# Shaping a nanobody against a CdiI immunity protein

An arginine projects from a strand of the target, a CdiI immunity protein domain-containing protein, and places a positive charge in a site otherwise rich in aromatic, aliphatic and acidic side chains. Its tip can pair with carboxylates, while its long stem offers a surface for packing.

Target sequence: MGFEGAVWRLMRQEELLGEIVIDEADFPWLNGRFVPTPTFSEVKPWFDASLALMEAEEYEQFDHAYERIADTLSLVAPSGPVAEFLLHISDDRAWFRWSDEPFGDG

Starting nanobody (VHH): QVQLQESGGGLVQAGGSLRLSCTTSGFTSRRFIVSWFRQAPGEEREFVGAIVHFDGDTDYADSVKGRFTISRDNAKNTFYLQMNSLKTEDTAVYYCAASYLLRQSVRTPEAYNYWGQGTQVTVSS

Backbone model:
């Protein structure tokens, strides 16, 4: 009930790349259906590459590749932008963890 | 190479407290989760609780909620399991486990790539 049906937005500056319609919470993840705009195709390779690196257990390369996503894109909750997020997108699914505070002990 | 080492196990009377430590090394990303599991003789490993490293959020098994607390000390790369109000049924080998965050359900042993060797906790009546 609480977060089900909420719509989160993936943005590049002011441009909408897609929406995530939340349908499940299963610690540590919020899960949802990903509805891309046509512009998402420009960043889809970043998400595909990050998943491939995680599946290959190339975690240092994953962390570096993910910096482009984290530095370039914003994740916006219904209540506003979040400070930090870990977002995976595959096909029509998205799953993520987020924080209102940046991880400080880096 | 990711490595985990538990310490702090021992013998304690029922009602007592004990703190376990899990020292970690070799993580190349801050995007991981650490969990504690326990195993009594003749039983399967049971989820105790988990902490997401990058934001510190936690989740616990119902059987320990309110009695056990997971925390971390990033300066020491160490995670703690504080066990209070111990019962004889808490007797087990306690393991810390870790995995990088991808998609997994975190309450099963199969979700974790890295395991410590275990530390024995014995709660006497």
């Amino acid at each position: 009930m609480g977060f089900e049906g909420a719509v989160w937005r993936l943005m590049r500056q002011e441009e909408l790349l897609g929406e995530i319609v939340i349908d499940e919470a299963d610690f540590p993840w919020l899960n949802g259906r990903f509805v891309p705009t046509p512009t998402f195709s420009e960043v889809k390779p970043w998400f595909d590459a990050s998943l491939a690196l995680m599946e290959a257990e190339e975690y240092e390369q994953f962390d570096h590749a993910y910096e482009r996503i984290a530095d370039t894109l914003s994740l916006v909750a219904p209540s506003g932008p979040v400070a930090e997020f870990l977002l995976h997108i595959s096909d029509d699914r998205a799953w993520f963890r987020w924080s209102d505070e940046p991880f400080g002990d880096g | 190479q990711v490595q985990l080492q538990e310490s702090g196990g021992g013998l304690v009377q029922a009602g007592g407290s004990l703190r376990l430590s899990c020292t970690t090394s070799g993580f190349t990303s801050r995007r991981f989760i650490v969990s504690w599991f326990r195993q009594a003789p003749g039983e399967e490993r049971e989820f105790v609780g988990a902490i997401v490293h990058f934001d510190g959020d936690t989740d616990y098994a119902d059987s320990v909620k309110g009695r056990f607390t997971i925390s971390r000390d990033n300066a020491k790369n160490t995670f703690y399991l504080q066990m209070n109000s111990l019962k004889t049924e808490d007797t087990a080998v306690y393991y810390c486990a870790a995995s990088y965050l991808l998609r997994q359900s975190v309450r099963t042993p199969e979700a974790y790539n890295y395991w410590g060797q275990g530390t024995q906790v014995t709660v006497s009546s």

Numbering runs sequentially along each chain and follows no antibody scheme. The arginine is target R97, and it faces the binder's CDR2 loop. All structures here are predicted, and each effect comes from comparing modelled interfaces, with nothing measured. Every mutant is made from, and judged against, the current lead, which at first is the starting nanobody.

## Y114I

Binder Y114, in CDR3, only grazes target Y59. With isoleucine in its place, predicted affinity is essentially unchanged, and the mutation is not kept.

I114 has no lasting contact with the target. Elsewhere, binder L101 and N113 gain hydrogen bonds to target H88 and Y59 respectively, while binder R30 loses its salt bridge to target E84. Position 114 probably lies too far out to matter much.

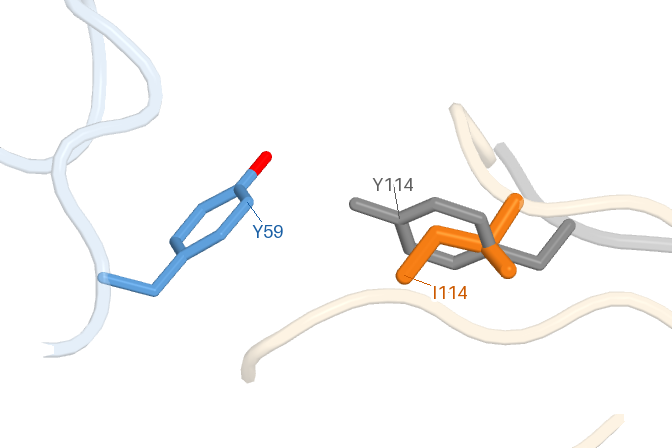
Y114I beside target Y59, with the old side chain in gray, the new one in orange and the target residue in blue. Each close-up shows one of several predicted models, with close polar atoms joined by dashes; the text counts only contacts that most of the models share.

## V52Y

In CDR2, binder V52 rests against target F27 and R97. The tyrosine mutant is predicted to bind worse, so valine stays.

Y52 still touches R97 but no longer meets F27. A compact, branched side chain seems to fit between these target residues in a way that a large ring cannot.

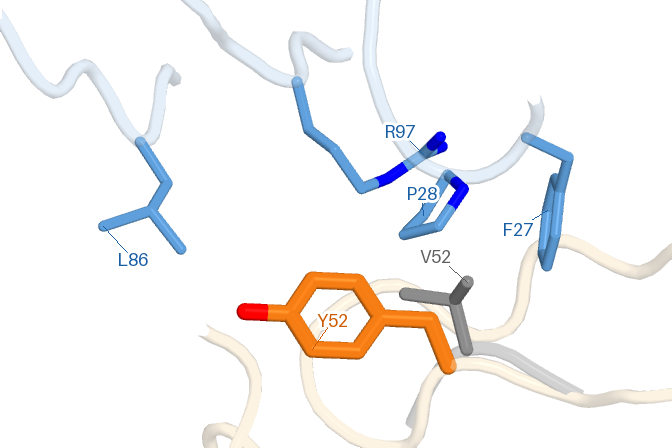
V52Y with target F27, P28, L86 and R97.

## F54W

Binder F54, also in CDR2, lies against target E84, R97 and F103. Exchanging it for tryptophan increases predicted affinity, and this mutant becomes the current lead.

W54 keeps target R97 and F103 and trades E84 for L86. The broader indole probably suits a surface made of a leucine, a phenyl ring and the flank of an arginine. CDR3 adjusts too, with the backbone of binder L101 now hydrogen bonding to target H88.

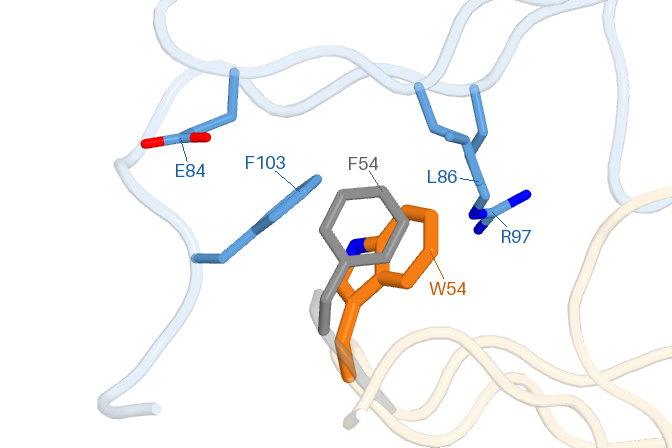
F54W among target E84, L86, R97 and F103.

## L102F

Binder L102, in CDR3, touches target M54 and H88, and its backbone forms a hydrogen bond to target W95. Phenylalanine here is computed to be favorable and joins W54 in the current lead.

F102 preserves those contacts and extends to the target's helical residues L51 and E55. Its neighbor, binder R103, gains a salt bridge to E55. The ring likely fills the space between helix and strands more completely than leucine does.

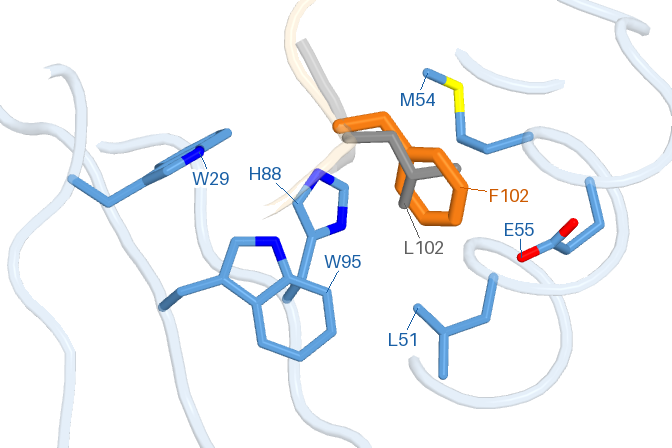
L102F with target L51, M54, E55, H88 and W95.

## D55K

Binder D55 in CDR2 forms a salt bridge with target R97, and lysine reverses its charge. The modelled interface deteriorates sharply, and the aspartate is retained.

K55 lies against target S99, with the salt bridge gone. The likely cost is both the lost attraction and the arrival of a positive charge near the arginine.

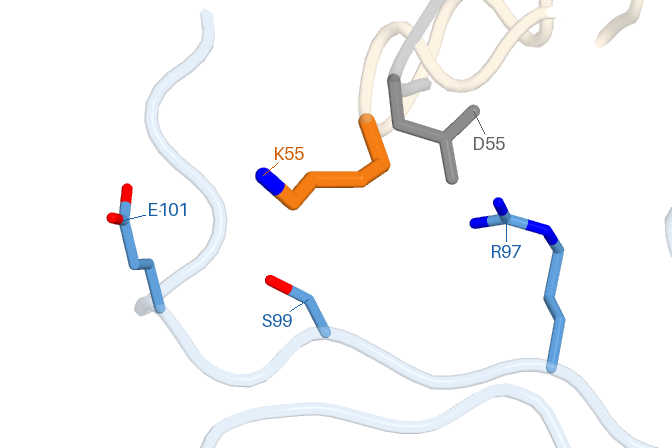
D55K near target R97, S99 and E101.

## Q104V

Binder Q104, in CDR3, leans on target W95. Valine leaves predicted affinity about where it was, and the current lead stands.

V104 touches the same tryptophan. A small nonpolar side chain can apparently supply this contact as well as glutamine, which suggests that the amide is dispensable.

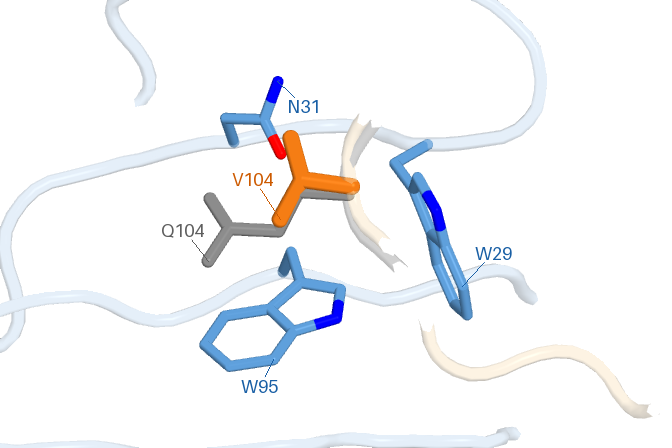
Q104V with target W29, N31 and W95.

## F102T

The ring of binder F102 contacts target L51, M54, E55 and H88, while its backbone bonds to target W95. When threonine replaces it, predicted affinity decreases, so F102 remains.

Of those partners T102 keeps only M54, and its backbone bonds to target W29 instead. Binder R103 also loses its salt bridge to target E55. Threonine is probably too short, and perhaps too polar, for this space.

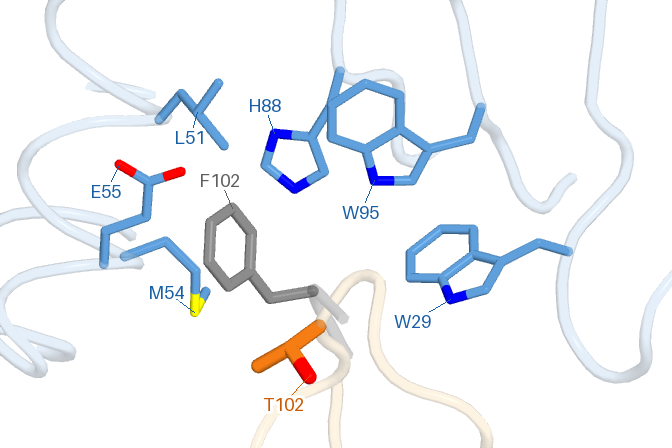
F102T amid target W29, L51, M54, E55, H88 and W95.

## R31F

In CDR1, binder R31 pairs with the charge of target D63 and lies along target Y66 and L86. Mutation to phenylalanine is computed to be roughly neutral and is not adopted.

F31 contacts target F62, D63, L86 and F103, while binder S29 and the backbone of binder R30 hydrogen bond to D63. These gains may offset the missing salt bridge, so that quite different chemistries reach a similar result.

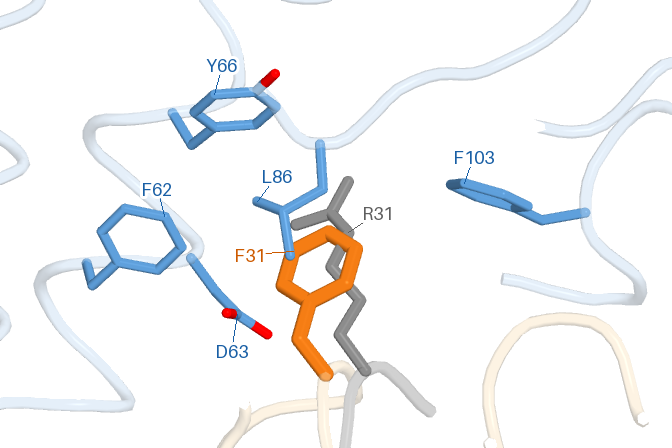
R31F with target F62, D63, Y66, L86 and F103.

## R103H

Binder R103, in CDR3, makes a salt bridge to target E55 and a backbone hydrogen bond to target W29. The histidine mutant is predicted to bind about equally well, and the current lead keeps arginine.

H103 retains the backbone bond and gives up the salt bridge. That charge pair therefore seems to contribute little, which suggests that the benefit of L102F comes mainly from the ring itself.

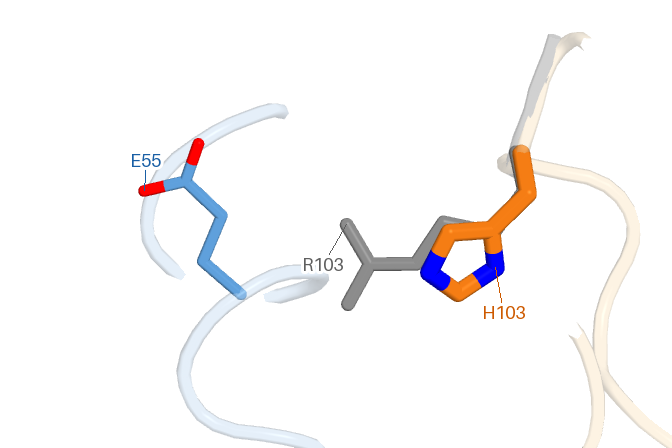
R103H next to target E55.

## Q104Y

Binder Q104, which rests on target W95, now becomes tyrosine. This mutation is computed to be unfavorable and is set aside.

Y104 stays on W95 and adds packing and a hydrogen bond with target N31, but binder F102 loses touch with target H88. Since valine is tolerated at 104, the bulkier ring may be nudging the loop out of position. New contacts at one residue can come at a neighbor's expense.

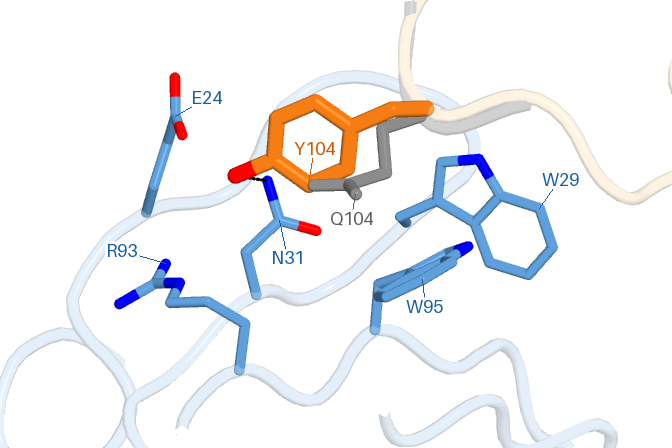
Q104Y with target E24, W29, N31, R93 and W95.

## D57W

Binder D57, in CDR2, touches target F27 and forms a salt bridge to target R97. With tryptophan here, predicted affinity decreases steeply, so D57 stays.

W57 lies against both target residues but cannot pair with the arginine's charge, and binder V52 loses its own contact with R97. As at position 55, the carboxylate appears important, although the added bulk may also do harm.

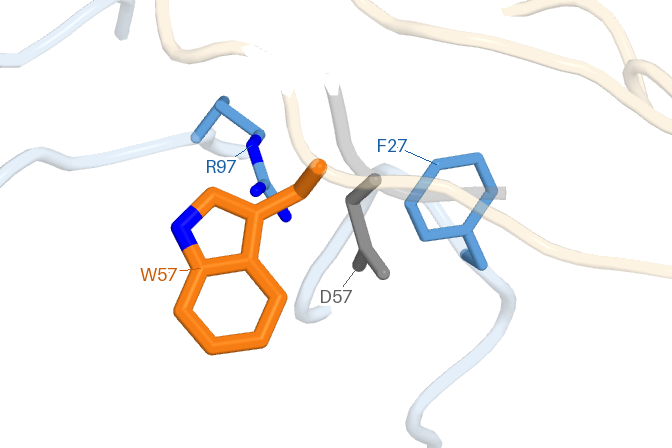
D57W against target F27 and R97.

## S105K

Binder S105, in CDR3, has no persistent partner on the target. On mutation to lysine the modelled interface improves, and K105 is carried forward in the current lead.

The backbone of K105 hydrogen bonds to target D26, and binder I33 and V52 both gain contact with target P28. Lysine suits an acidic neighborhood, but no steady salt bridge appears. The gain may instead reflect closer seating against this stretch of the target.

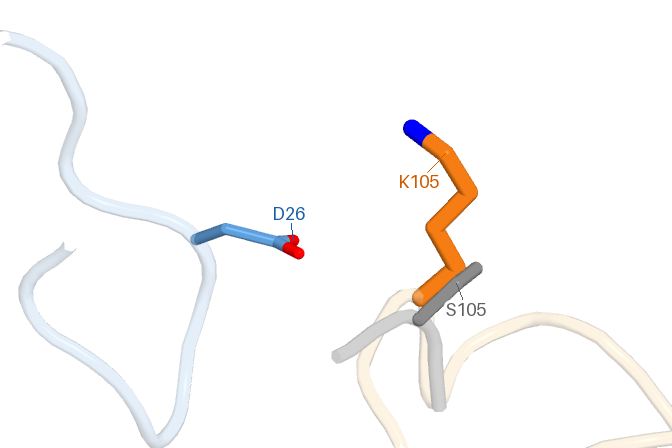
S105K beside target D26.

## W54V

In the current lead, binder W54 spreads over target F85, L86, R97, W98, S99 and F103. The valine mutant is predicted to bind worse and is dropped.

V54 keeps only F103 from that set and adds a hydrogen bond between its backbone and that of target G104. Binder K105 also finds a salt bridge to target E24. Neither gain seems to make up for the surface that the indole covered.

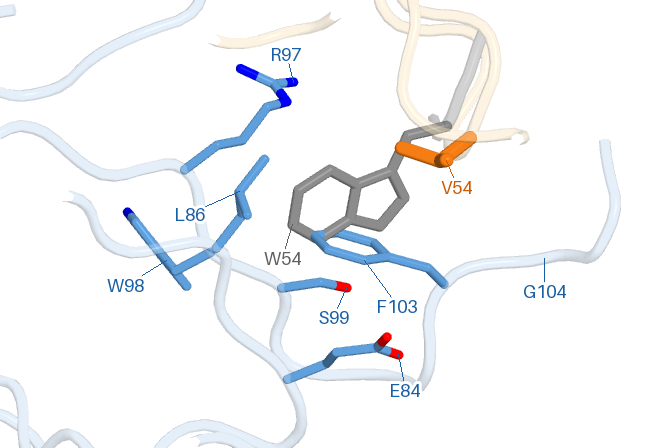
W54V with target L86, R97, W98, S99, F103 and G104.

## H53G

Binder H53 sits in CDR2 between V52 and W54, yet does not consistently touch the target. Removing its side chain makes no appreciable difference to predicted affinity, and the current lead is unchanged.

G53 likewise has no stable contact. The loop apparently tolerates glycine's extra flexibility at this position.

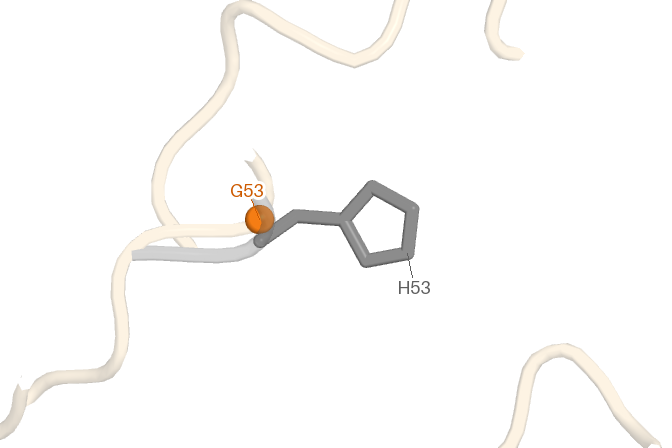
H53G, with no target residue near enough to be drawn.

## W54F

This mutation returns binder W54, which covers the target's strands around R97 as well as target F103, to the original phenylalanine. Predicted affinity decreases, and tryptophan is retained.

F54 reaches only target R97 and F103. The reversal agrees with the earlier F54W result and suggests that the larger ring still matters after the changes in CDR3.

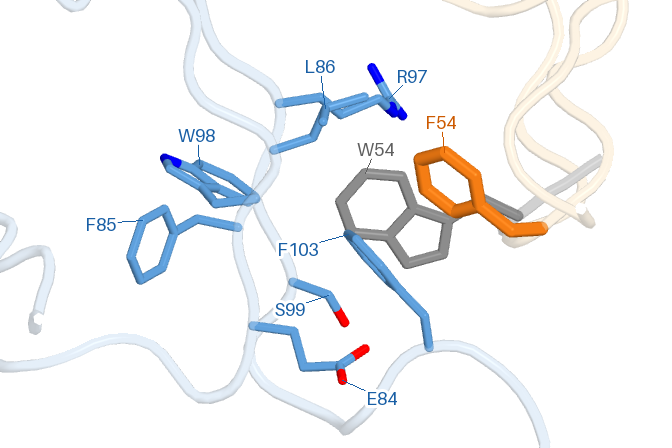
W54F among target F85, L86, R97, W98, S99 and F103.

## F102I

Isoleucine replaces binder F102, whose ring spans target L51, M54, E55 and H88. The modelled interface deteriorates, so the current lead holds.

I102 keeps the backbone bond to target W95 and most of the packing, but misses E55. Binder W54 also loses contact with target W98 and S99. Hydrophobic character alone seems insufficient at 102, where a branched chain cannot reproduce a flat ring.

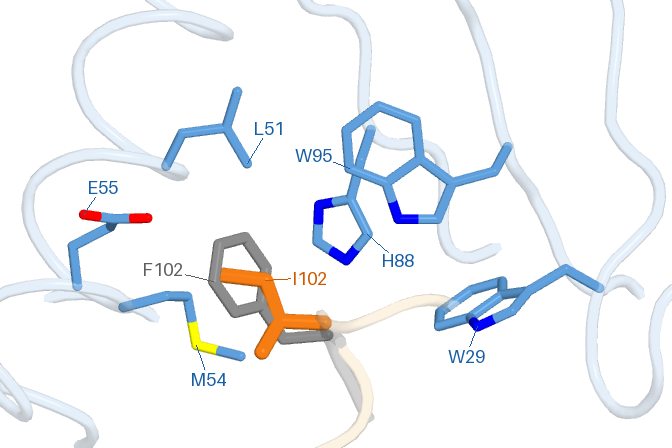
F102I with target L51, M54, E55, H88 and W95.

## F102M

Binder F102, set between target H88 and the helix bearing L51, M54 and E55, is next changed to the flexible methionine. The exchange is computed to be unfavorable, and phenylalanine stays.

Like isoleucine, M102 touches target L51, M54 and H88 and keeps the backbone bond to target W95, without reaching E55. Leucine, threonine, isoleucine and methionine all lack that contact, which points to the ring's size and shape as the likely advantage.

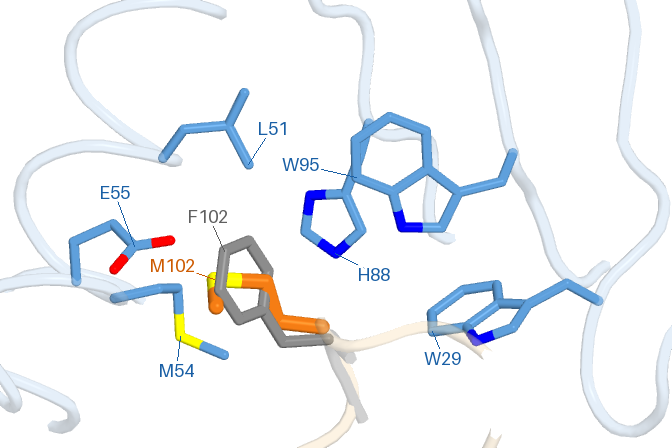
F102M amid target L51, M54, E55, H88 and W95.

## V52K

Binder V52 now nestles against target F27, P28 and R97. With lysine in this position, the nanobody is predicted to bind far worse, and the mutation is discarded.

K52 still touches F27 and P28 and hydrogen bonds to the backbone of target W98. However, it no longer contacts R97, and binder W54 loses target R97, W98 and S99. A long, positive side chain beside the arginine probably disrupts the surrounding CDR2 packing.

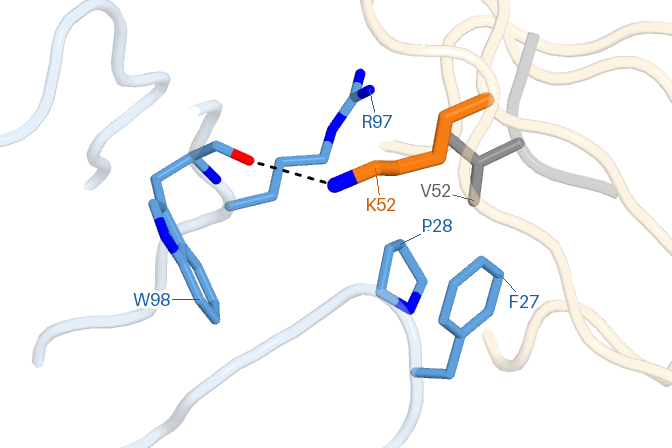
V52K with target F27, P28, R97 and W98.

## D59Y

Binder D59, in CDR2, sits against target F27. Substituting tyrosine decreases predicted affinity, so the aspartate is kept.

The new tyrosine also touches F27, and binder K105 gains a salt bridge to target D26. Meanwhile, binder I33 and V52 lose target P28, and binder W54 loses target W98. The local contact does not explain the result, though the extra bulk may shift how the binder sits.

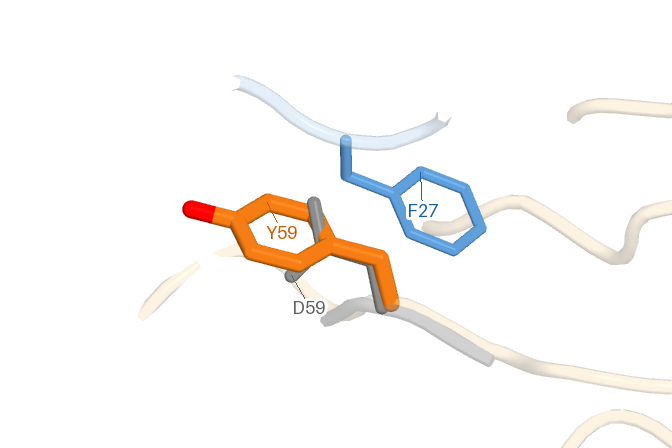
D59Y beside target F27.

## The design with F54W, L102F and S105K

The best design overall carries F54W, L102F and S105K. It is predicted to bind far better than the starting nanobody, and its interface is modelled with confidence.

Final sequence: QVQLQESGGGLVQAGGSLRLSCTTSGFTSRRFIVSWFRQAPGEEREFVGAIVHWDGDTDYADSVKGRFTISRDNAKNTFYLQMNSLKTEDTAVYYCAASYLFRQKVRTPEAYNYWGQGTQVTVSS

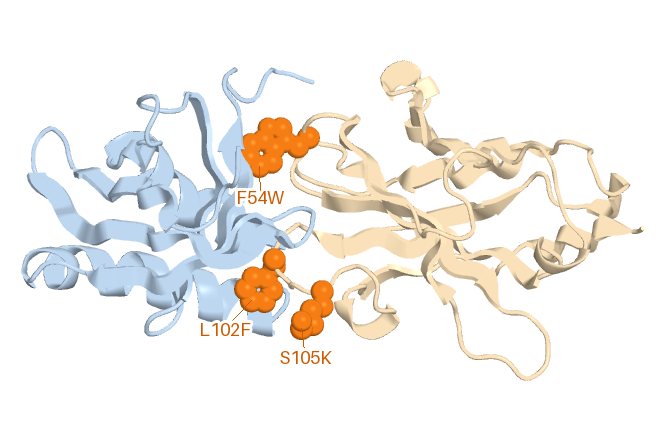
The whole final complex, with the target in pale blue, the binder in pale orange and the side chains that differ from the start as orange spheres.

## What this target wants from a binder

The predictions favor a CDR2 built around target R97, with carboxylates at binder positions 55 and 57, a compact valine at 52 and a broad tryptophan at 54. In CDR3 they favor phenylalanine at 102, reaching from target H88 to the helix at L51, M54 and E55. Lysine is preferred to serine at binder position 105, where it comes with a backbone bond to target D26 and added packing around target P28.

Binder positions 31, 53, 103 and 114 each tolerate the substitution tried, and 104 accepts valine. The largest predicted losses come from placing lysine near target R97, at binder position 52 or 55, or from replacing binder D57 with tryptophan. The predictions also argue against smaller side chains at binder position 54, non-aromatic ones at 102, and tyrosine at 52, 59 or 104. They reward added aromatic bulk at 54 and 102, where the target appears to have room for it.